Interviewer: The target is a protein adenylyltransferase: MQTADEVKAILKQYRDELEQQFKVKSIAIFGSYVRGQQREESDVDLLVEFSSPVSLLHIISLENHLTDLLGVQVDVILRRSIRQELRRAILGEAIPL

The starting design is a 63-residue minibinder: SENEDIIMKILKLFEYIDLDEEMKKEVYDLYEGNPDAFEEIAKSDDEKKIVKKFKKLVKEYEQ

Folding the sequences together gives this model.
């Protein structure tokens, strides 16, 4: 079972690829991994900003790529698309990588 | 229509985000190219499985 620190280390290793191939400007982790409540089947929740506008398919492509890299399911959430009722909670707990 | 119901079911399963109209159109376009796959995905009785199968379809579509 991976920890938030292990996830951060892997993502830092691939930062140049994510920036160059996927337009990633910044990444923060939130959800169960930040709270230390992750289970073996828990998704890794990432809040992502892109350097230019991206499509939904691009976001899902990134999720699939990161899922392959981390060996666990990854959810990529675009900051401007967060559901209104969840926005305060997600932004308040998110930790930048 | 029944096709729109399947698409709306899939769109409502995204846990954290509200899809804008352009993103919804992308889902409709993918459905039009893959109607049988969407119908099979929508038959799943587990919401997390539906989302996971949808993301897998996107991966296959891009190849």
């Amino acid at each position: 079972m991976q920890t938030a620190d292990e996830v951060k280390a892997i993502l830092k290793q691939y930062r140049d690829e994510l920036e160059q191939q996927f337009k990633v400007k910044s990444i923060a982790i939130f959800g169960s991994y930040v709270r230390g409540q992750q289970r073996e089947e828990s998704d890794v929740d990432l809040l992502v900003e892109f350097s230019s506008p991206v499509s939904l398919l691009h976001i899902i492509s990134l999720e699939n790529h990161l899922t392959d890299l981390l060996g666990v399911q990854v959810d990529v959430i675009l900051r401007r698309s967060i559901r209104q009722e969840l926005r305060r909670a997600i932004l308040g707990e998110a930790i930048p990588l | 229509s029944e096709n729109e119901d399947i698409i709306m079911k899939i769109l409502k399963l995204f846990e954290y985000i509200d899809l804008d109209e352009e993103m919804k159109k992308e889902v409709y376009d993918l459905y039009e190219g893959n109607p049988d796959a969407f119908e099979e995905i929508a038959k799943s009785d587990d919401e997390k499985k539906i989302v996971k199968k949808f993301k897998k379809l996107v991966k296959e579509y891009e190849q």

Where do they meet?

Designer: The binder's second and fourth helices lie against a target helix carrying Leu56, Leu57 and Ile60. A binder loop runs alongside target Ile77, Ser81 and Arg83, and acidic target residues, including Asp68 and Asp75, border the site. All structures and outcomes here are computed, not measured.

Interviewer: What happens with binder Glu62 to Leu?

Designer: Glu62, on the fourth helix, touches and hydrogen-bonds to target Ser61. The modelled interface improves, and this variant becomes the template, the design that further replacements build on. Leu62 and binder Tyr61 both settle against target Leu57, suggesting that covering this nonpolar side chain is worth more than the hydrogen bond.

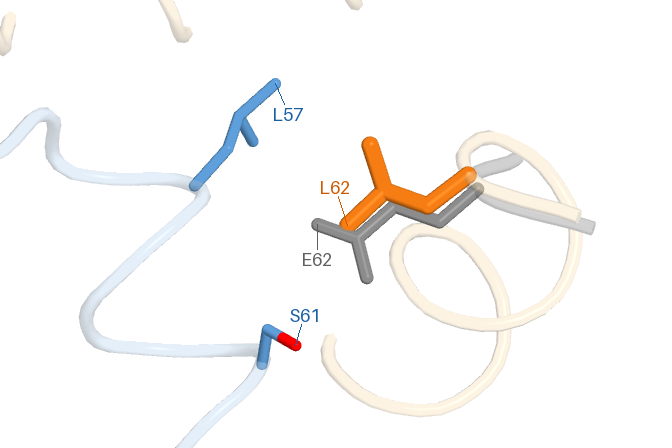
Binder Glu62 to Leu, with the old side chain gray, the new one orange, and target Leu57 and Ser61 blue. The close-ups each come from a single predicted structure, whose polar contacts are dashed; the text counts only contacts that most of the models share.

Interviewer: And Tyr16 to Lys, in the binder's loop?

Designer: Tyr16 rests against target Phe30, Asp45, Ile77 and Ile90. The modelled interface improves greatly, so the replacement is kept. Lys16 retains the backbone hydrogen bond to target Arg83, lies along target Phe30, Ile77 and Leu86, and forms a salt bridge with target Asp75. Added positive charge beside that acid is probably what helps this template.

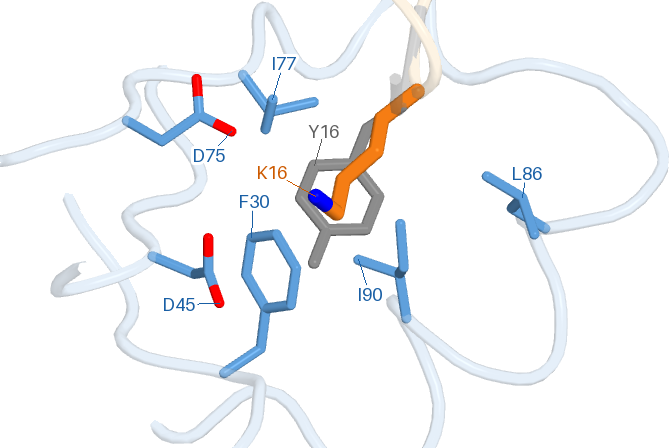
Binder Tyr16 to Lys, with target Phe30, Asp75, Ile77 and Leu86.

Interviewer: What about binder Lys48 to Arg?

Designer: Lys48, on the fourth helix, hydrogen-bonds to the backbone of target Glu41. The modelled interface is essentially unchanged, and the template stands. Arginine keeps that bond and adds a salt bridge to target Asp43, perhaps too exposed to water to contribute much.

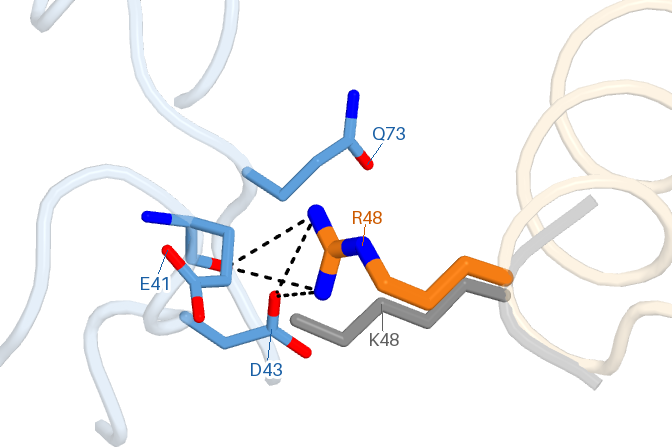
Binder Lys48 to Arg, with target Glu41, Asp43 and Gln73.

Interviewer: How does Glu26 to Ser fare, on the binder's second helix?

Designer: Glu26 sits against target Ser55 and Leu56 and hydrogen-bonds to the backbone of target Leu56 and Leu57. The modelled interface deteriorates sharply, and the binder can no longer be placed reliably. A carboxylate suits the free backbone amides at the start of a helix, and serine is probably too short to reach them.

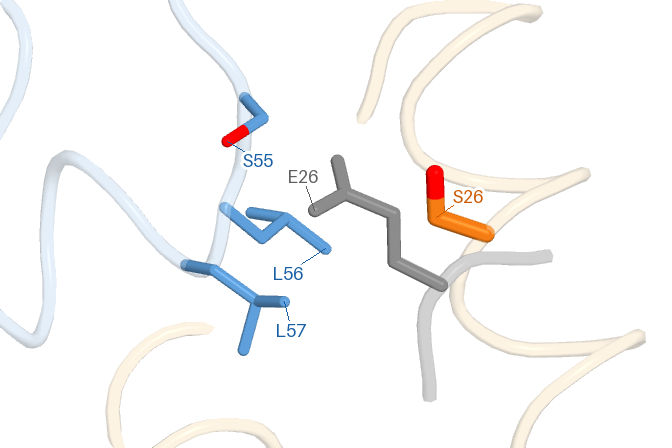
Binder Glu26 to Ser, with target Ser55, Leu56 and Leu57.

Interviewer: Suppose the binder takes Leu19 to Glu, Glu26 to Lys, Val27 to Lys and Lys55 to Leu together.

Designer: Leu19 and Val27 graze target Leu56, while Glu26 makes those backbone bonds. Lys55 touches target Ile60, pairs with target Glu63 and hydrogen-bonds to target Asn64 and Val74. There is a large deterioration in the modelled interface, with no dependable arrangement of the complex. Losing Glu26 could be enough, but the replacements cannot be judged separately.

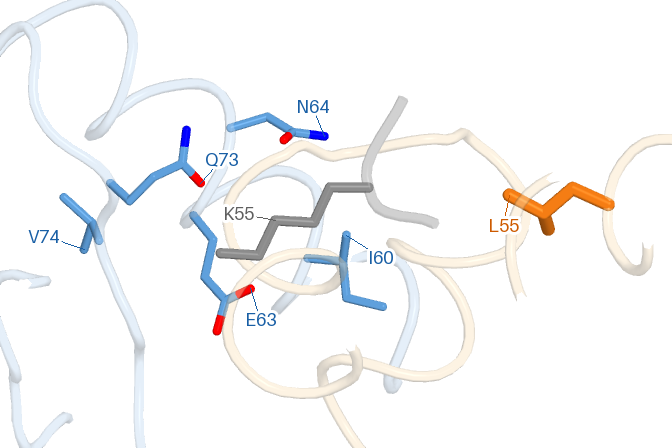
Binder Lys55 to Leu, laid onto the template's pose, with target Ile60, Glu63, Asn64 and Val74.

Interviewer: What does binder Lys59 to Ser do?

Designer: Lys59, on the fourth helix, forms a salt bridge with target Asp68. The modelled interface deteriorates badly. Serine finds no lasting partner and the binder shifts: its Lys9 and Ile10 meet target Ile60, while its Phe14, Lys16 and Ile17 lose contacts. The salt bridge seems to help hold the binder in position.

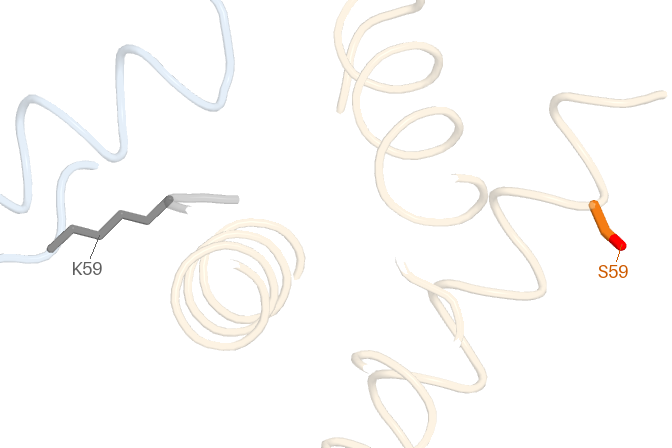
Binder Lys59 to Ser, with the old binder laid onto the new pose and no target residue close enough to draw.

Interviewer: And binder Ile17 to Val?

Designer: This loop residue leans on target Ile77 and Ser81. The modelled interface holds level, so the template keeps isoleucine. Valine touches the same residues, which suggests the extra carbon contributes little.

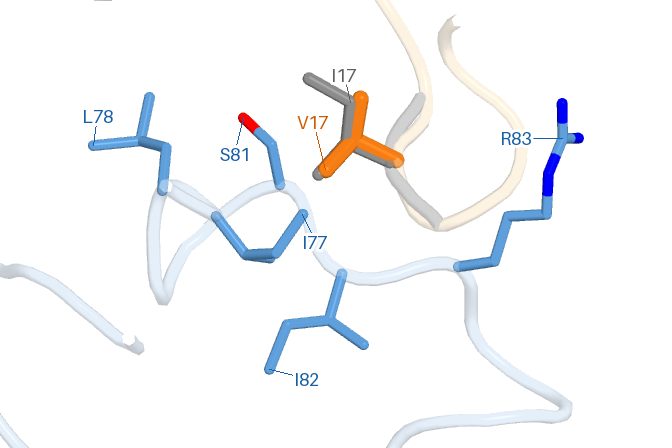
Binder Ile17 to Val, with target Ile77, Leu78 and Ser81.

Interviewer: What comes of binder Val51 to Arg?

Designer: Val51, on the fourth helix, has no consistent contact with the target. The modelled interface improves, and Arg51 joins the template. It only brushes target Asp43 and Asp75, so the gain may reflect general attraction to that acidic patch. Binder Phe14 also gains target Ile60, and binder Lys55 bonds to target Gln73, though binder Lys16 leaves target Phe30.

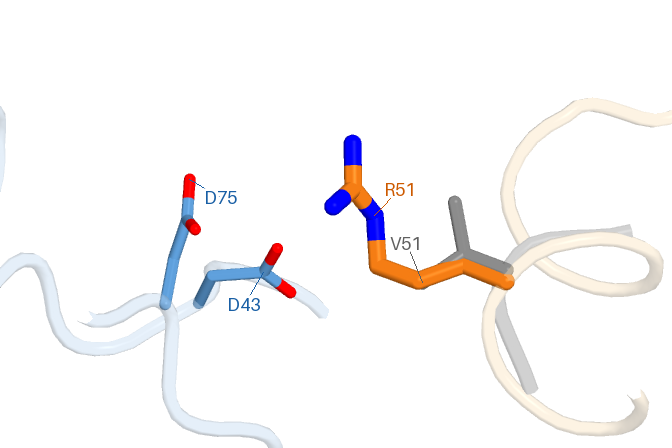
Binder Val51 to Arg, with target Asp43 and Asp75.

Interviewer: How about Asp20 to Thr in the binder's loop?

Designer: Asp20 pairs with target Arg80 in the starting design but has no stable partner in this template. The modelled interface is about the same, and aspartate stays. Threonine also fails to engage the target, which probably explains the indifference.

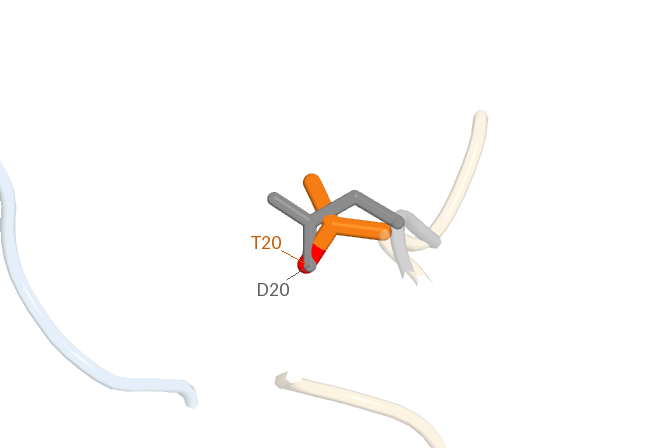
Binder Asp20 to Thr, with no target residue near enough to show.

Interviewer: What about binder Glu26 to Tyr?

Designer: Glu26 still hydrogen-bonds to the backbone of target Leu56 and Leu57. This variant's modelled interface deteriorates severely. Tyrosine lies against both leucines without those bonds, and binder Phe14, Lys55 and Val58 lose contacts. Taken with the serine variant, this suggests that the position needs glutamate's hydrogen bonding, for which bulk is no substitute.

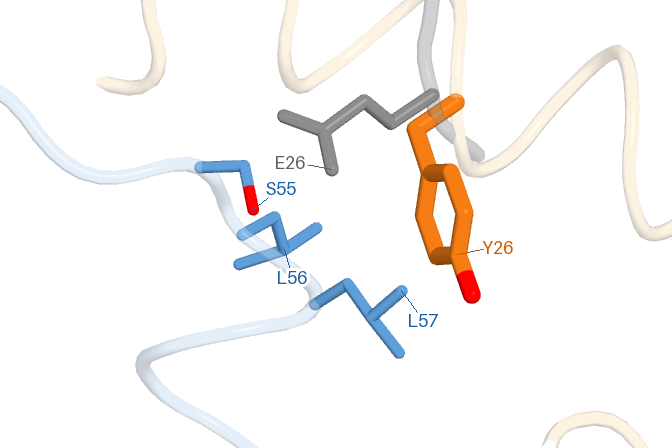
Binder Glu26 to Tyr, with target Ser55, Leu56 and Leu57.

Interviewer: With Arg51 in the binder, what does its Lys48 to Arg do?

Designer: Lys48 still bonds to the backbone of target Glu41. Again the modelled interface hardly changes, and the template is retained. Arginine preserves the bond and reaches target Asp43, with no evident benefit from that salt bridge.

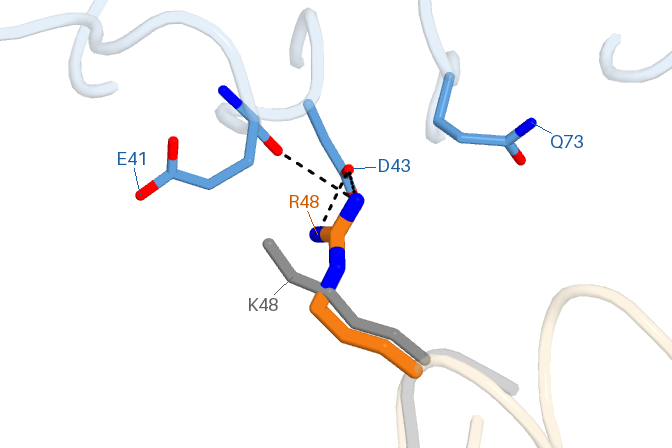
Binder Lys48 to Arg, beside target Glu41, Asp43 and Gln73.

Interviewer: What happens with Asp18 to Gly, in the binder's loop?

Designer: Asp18 rests against target Arg83, and its backbone hydrogen-bonds to that of target Ser81. The modelled interface deteriorates, so aspartate remains. Glycine only grazes target Leu78 and Ser81. Although binder Lys16 and Ile17 pick up other contacts, binder Glu15 and Lys16 lose their backbone bonds to target Arg83. Removing the side chain and adding flexibility probably loosens the loop's alignment with the target.

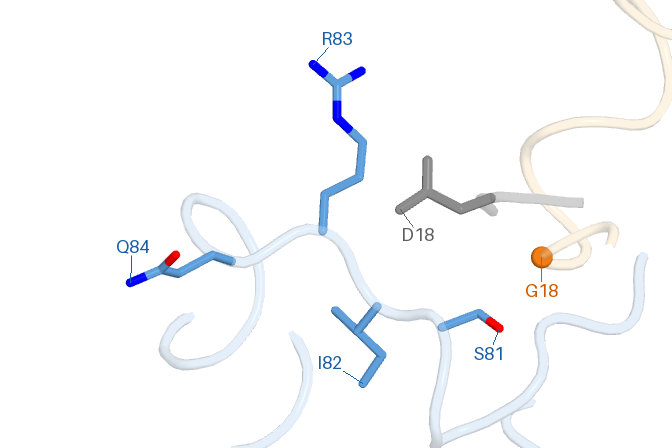
Binder Asp18 to Gly, with target Ser81, Ile82, Arg83 and Gln84.

Interviewer: And a binder variant combining Asp36 to Asn, Lys48 to Arg, Lys52 to Leu and Lys53 to Ala?

Designer: Asp36, on the third helix, and Lys53, on the fourth, make no persistent target contact. Lys48 bonds to target Glu41, and Lys52 skims target Gln73. The modelled interface improves, and all four replacements enter the template. Arg48 trades its bond for a salt bridge with target Asp43, Leu52 rests on target Gln73, and binder Lys16 regains target Phe30. Arg48 alone makes little difference, so the gain probably needs something from the others, but none can be singled out.

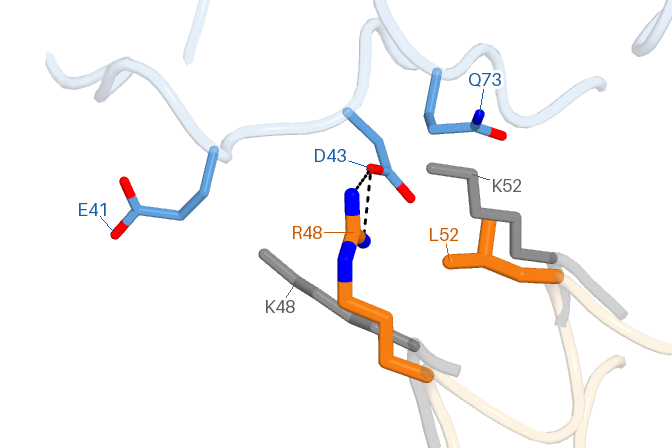
Binder Lys48 to Arg and Lys52 to Leu, with target Glu41, Asp43 and Gln73.

Interviewer: How does binder Ile17 to Asn fare?

Designer: Ile17 touches target Ile77 and Ser81, and its backbone bonds to target Arg83. The modelled interface stays much as it is, and so isoleucine stays too. Asparagine hydrogen-bonds to target Ser81 and the backbone of target Leu78, which binder Met23 now touches. Binder Lys16, however, loses target Phe30 and its salt bridge to target Asp75, so the gains and losses may cancel.

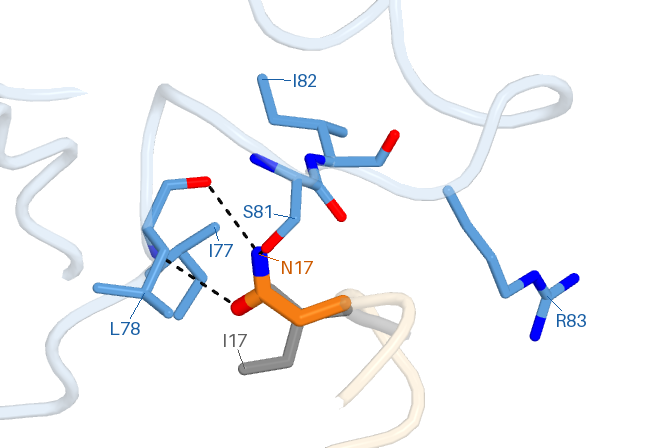
Binder Ile17 to Asn, with target Ile77, Leu78, Ser81 and Arg83.

Interviewer: What about binder Lys16 to Tyr, restoring the starting residue?

Designer: Lys16 lies along target Phe30, Ile77 and Leu86 and pairs with target Asp75. The modelled interface is about level, and the template keeps lysine. Tyrosine covers target Phe30, Ile77 and Ile90 and preserves the backbone bond to target Arg83, to which binder Phe14 now also bonds. Lysine's large earlier advantage therefore seems to depend on its surroundings. Binder Arg51 now pairs with target Asp75 as well, which may make a second positive charge there dispensable.

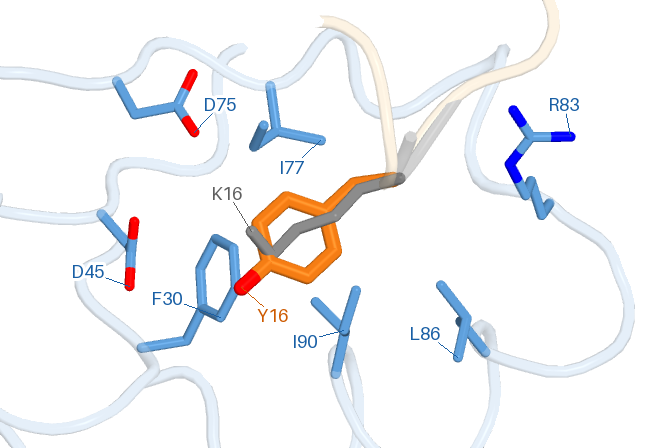
Binder Lys16 to Tyr, with target Phe30, Asp75, Ile77, Arg83 and Ile90.

Interviewer: Suppose the binder takes Glu15 to Asp, Asp20 to Glu, Met23 to Glu and Arg51 to Lys together.

Designer: In the loop, Glu15 bonds through its backbone to target Arg83, and Asp20 brushes target Arg80. Met23, on the second helix, sits on target Leu56, and Arg51 pairs with target Asp75. There is no appreciable change in the modelled interface, and the template stands. Asp15, Glu20 and Glu23 keep their predecessors' contacts, while Lys51 bridges to both target Asp43 and Asp75. Binder Lys16 loses its salt bridge, and binder Lys55 no longer leans on target Asn64. The acidic patch still has a positive partner, which may explain the result, though opposing effects could be hidden in the group.

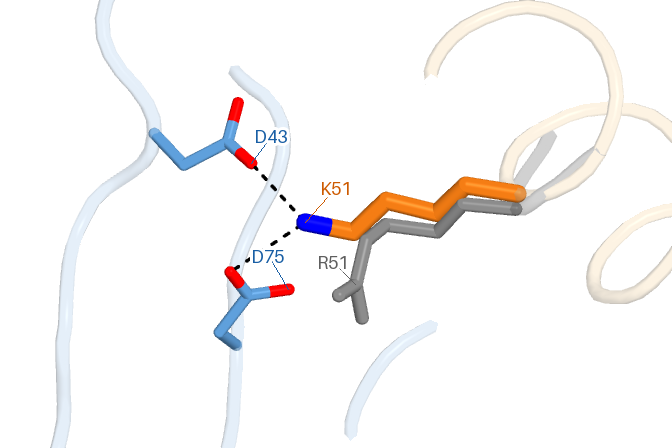
Binder Arg51 to Lys, with target Asp43 and Asp75.

Interviewer: Which design comes out best overall?

Designer: It is the template carrying Tyr16 to Lys, Asp36 to Asn, Lys48 to Arg, Val51 to Arg, Lys52 to Leu, Lys53 to Ala and Glu62 to Leu. Its interface is confidently predicted and improves greatly on that of the starting design.

Its sequence is: SENEDIIMKILKLFEKIDLDEEMKKEVYDLYEGNPNAFEEIAKSDDERKIRLAFKKLVKEYLQ

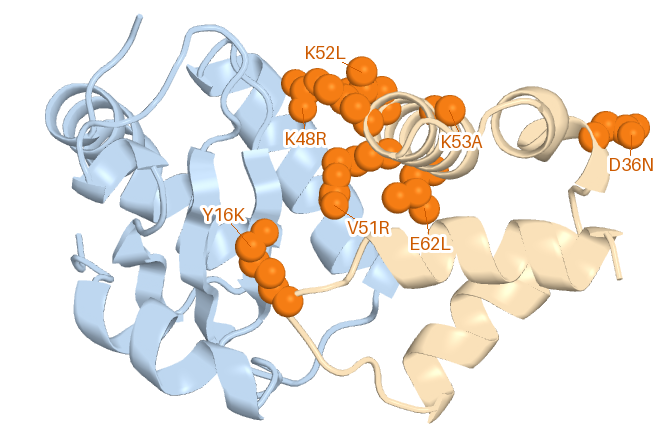
The whole final complex, with the target pale blue, the binder pale orange and the side chains that differ from the start as orange spheres.

Interviewer: So what does this target want from a binder?

Designer: The predictions favor two polar anchors: glutamate at binder position 26, accepting hydrogen bonds from the backbone of target Leu56 and Leu57, and lysine at binder position 59, paired with target Asp68. Between them, they favor nonpolar cover for target Leu56, Leu57 and Ile60, supplied by binder Phe14, Phe54, Val58 and Tyr61. Leucine is also preferred to glutamate at binder position 62, although its own contact does not persist in the final model.

They also favor positive charge facing target Asp43 and Asp75. Lysine at binder position 16 and arginine at 51 each help when introduced, but their roles may overlap. Binder Lys55 ties into target Glu63 and its neighbors, though no variant isolates its worth. The binder loop is best kept bonded through its backbone to target Ser81 and Arg83, with some freedom in the side chains at positions 17 and 20.

The predictions argue against serine or tyrosine in place of binder Glu26, serine in place of binder Lys59, and glycine in place of binder Asp18. They also caution against assuming that an extra salt bridge always helps, since binder Arg48 adds one with no clear gain by itself.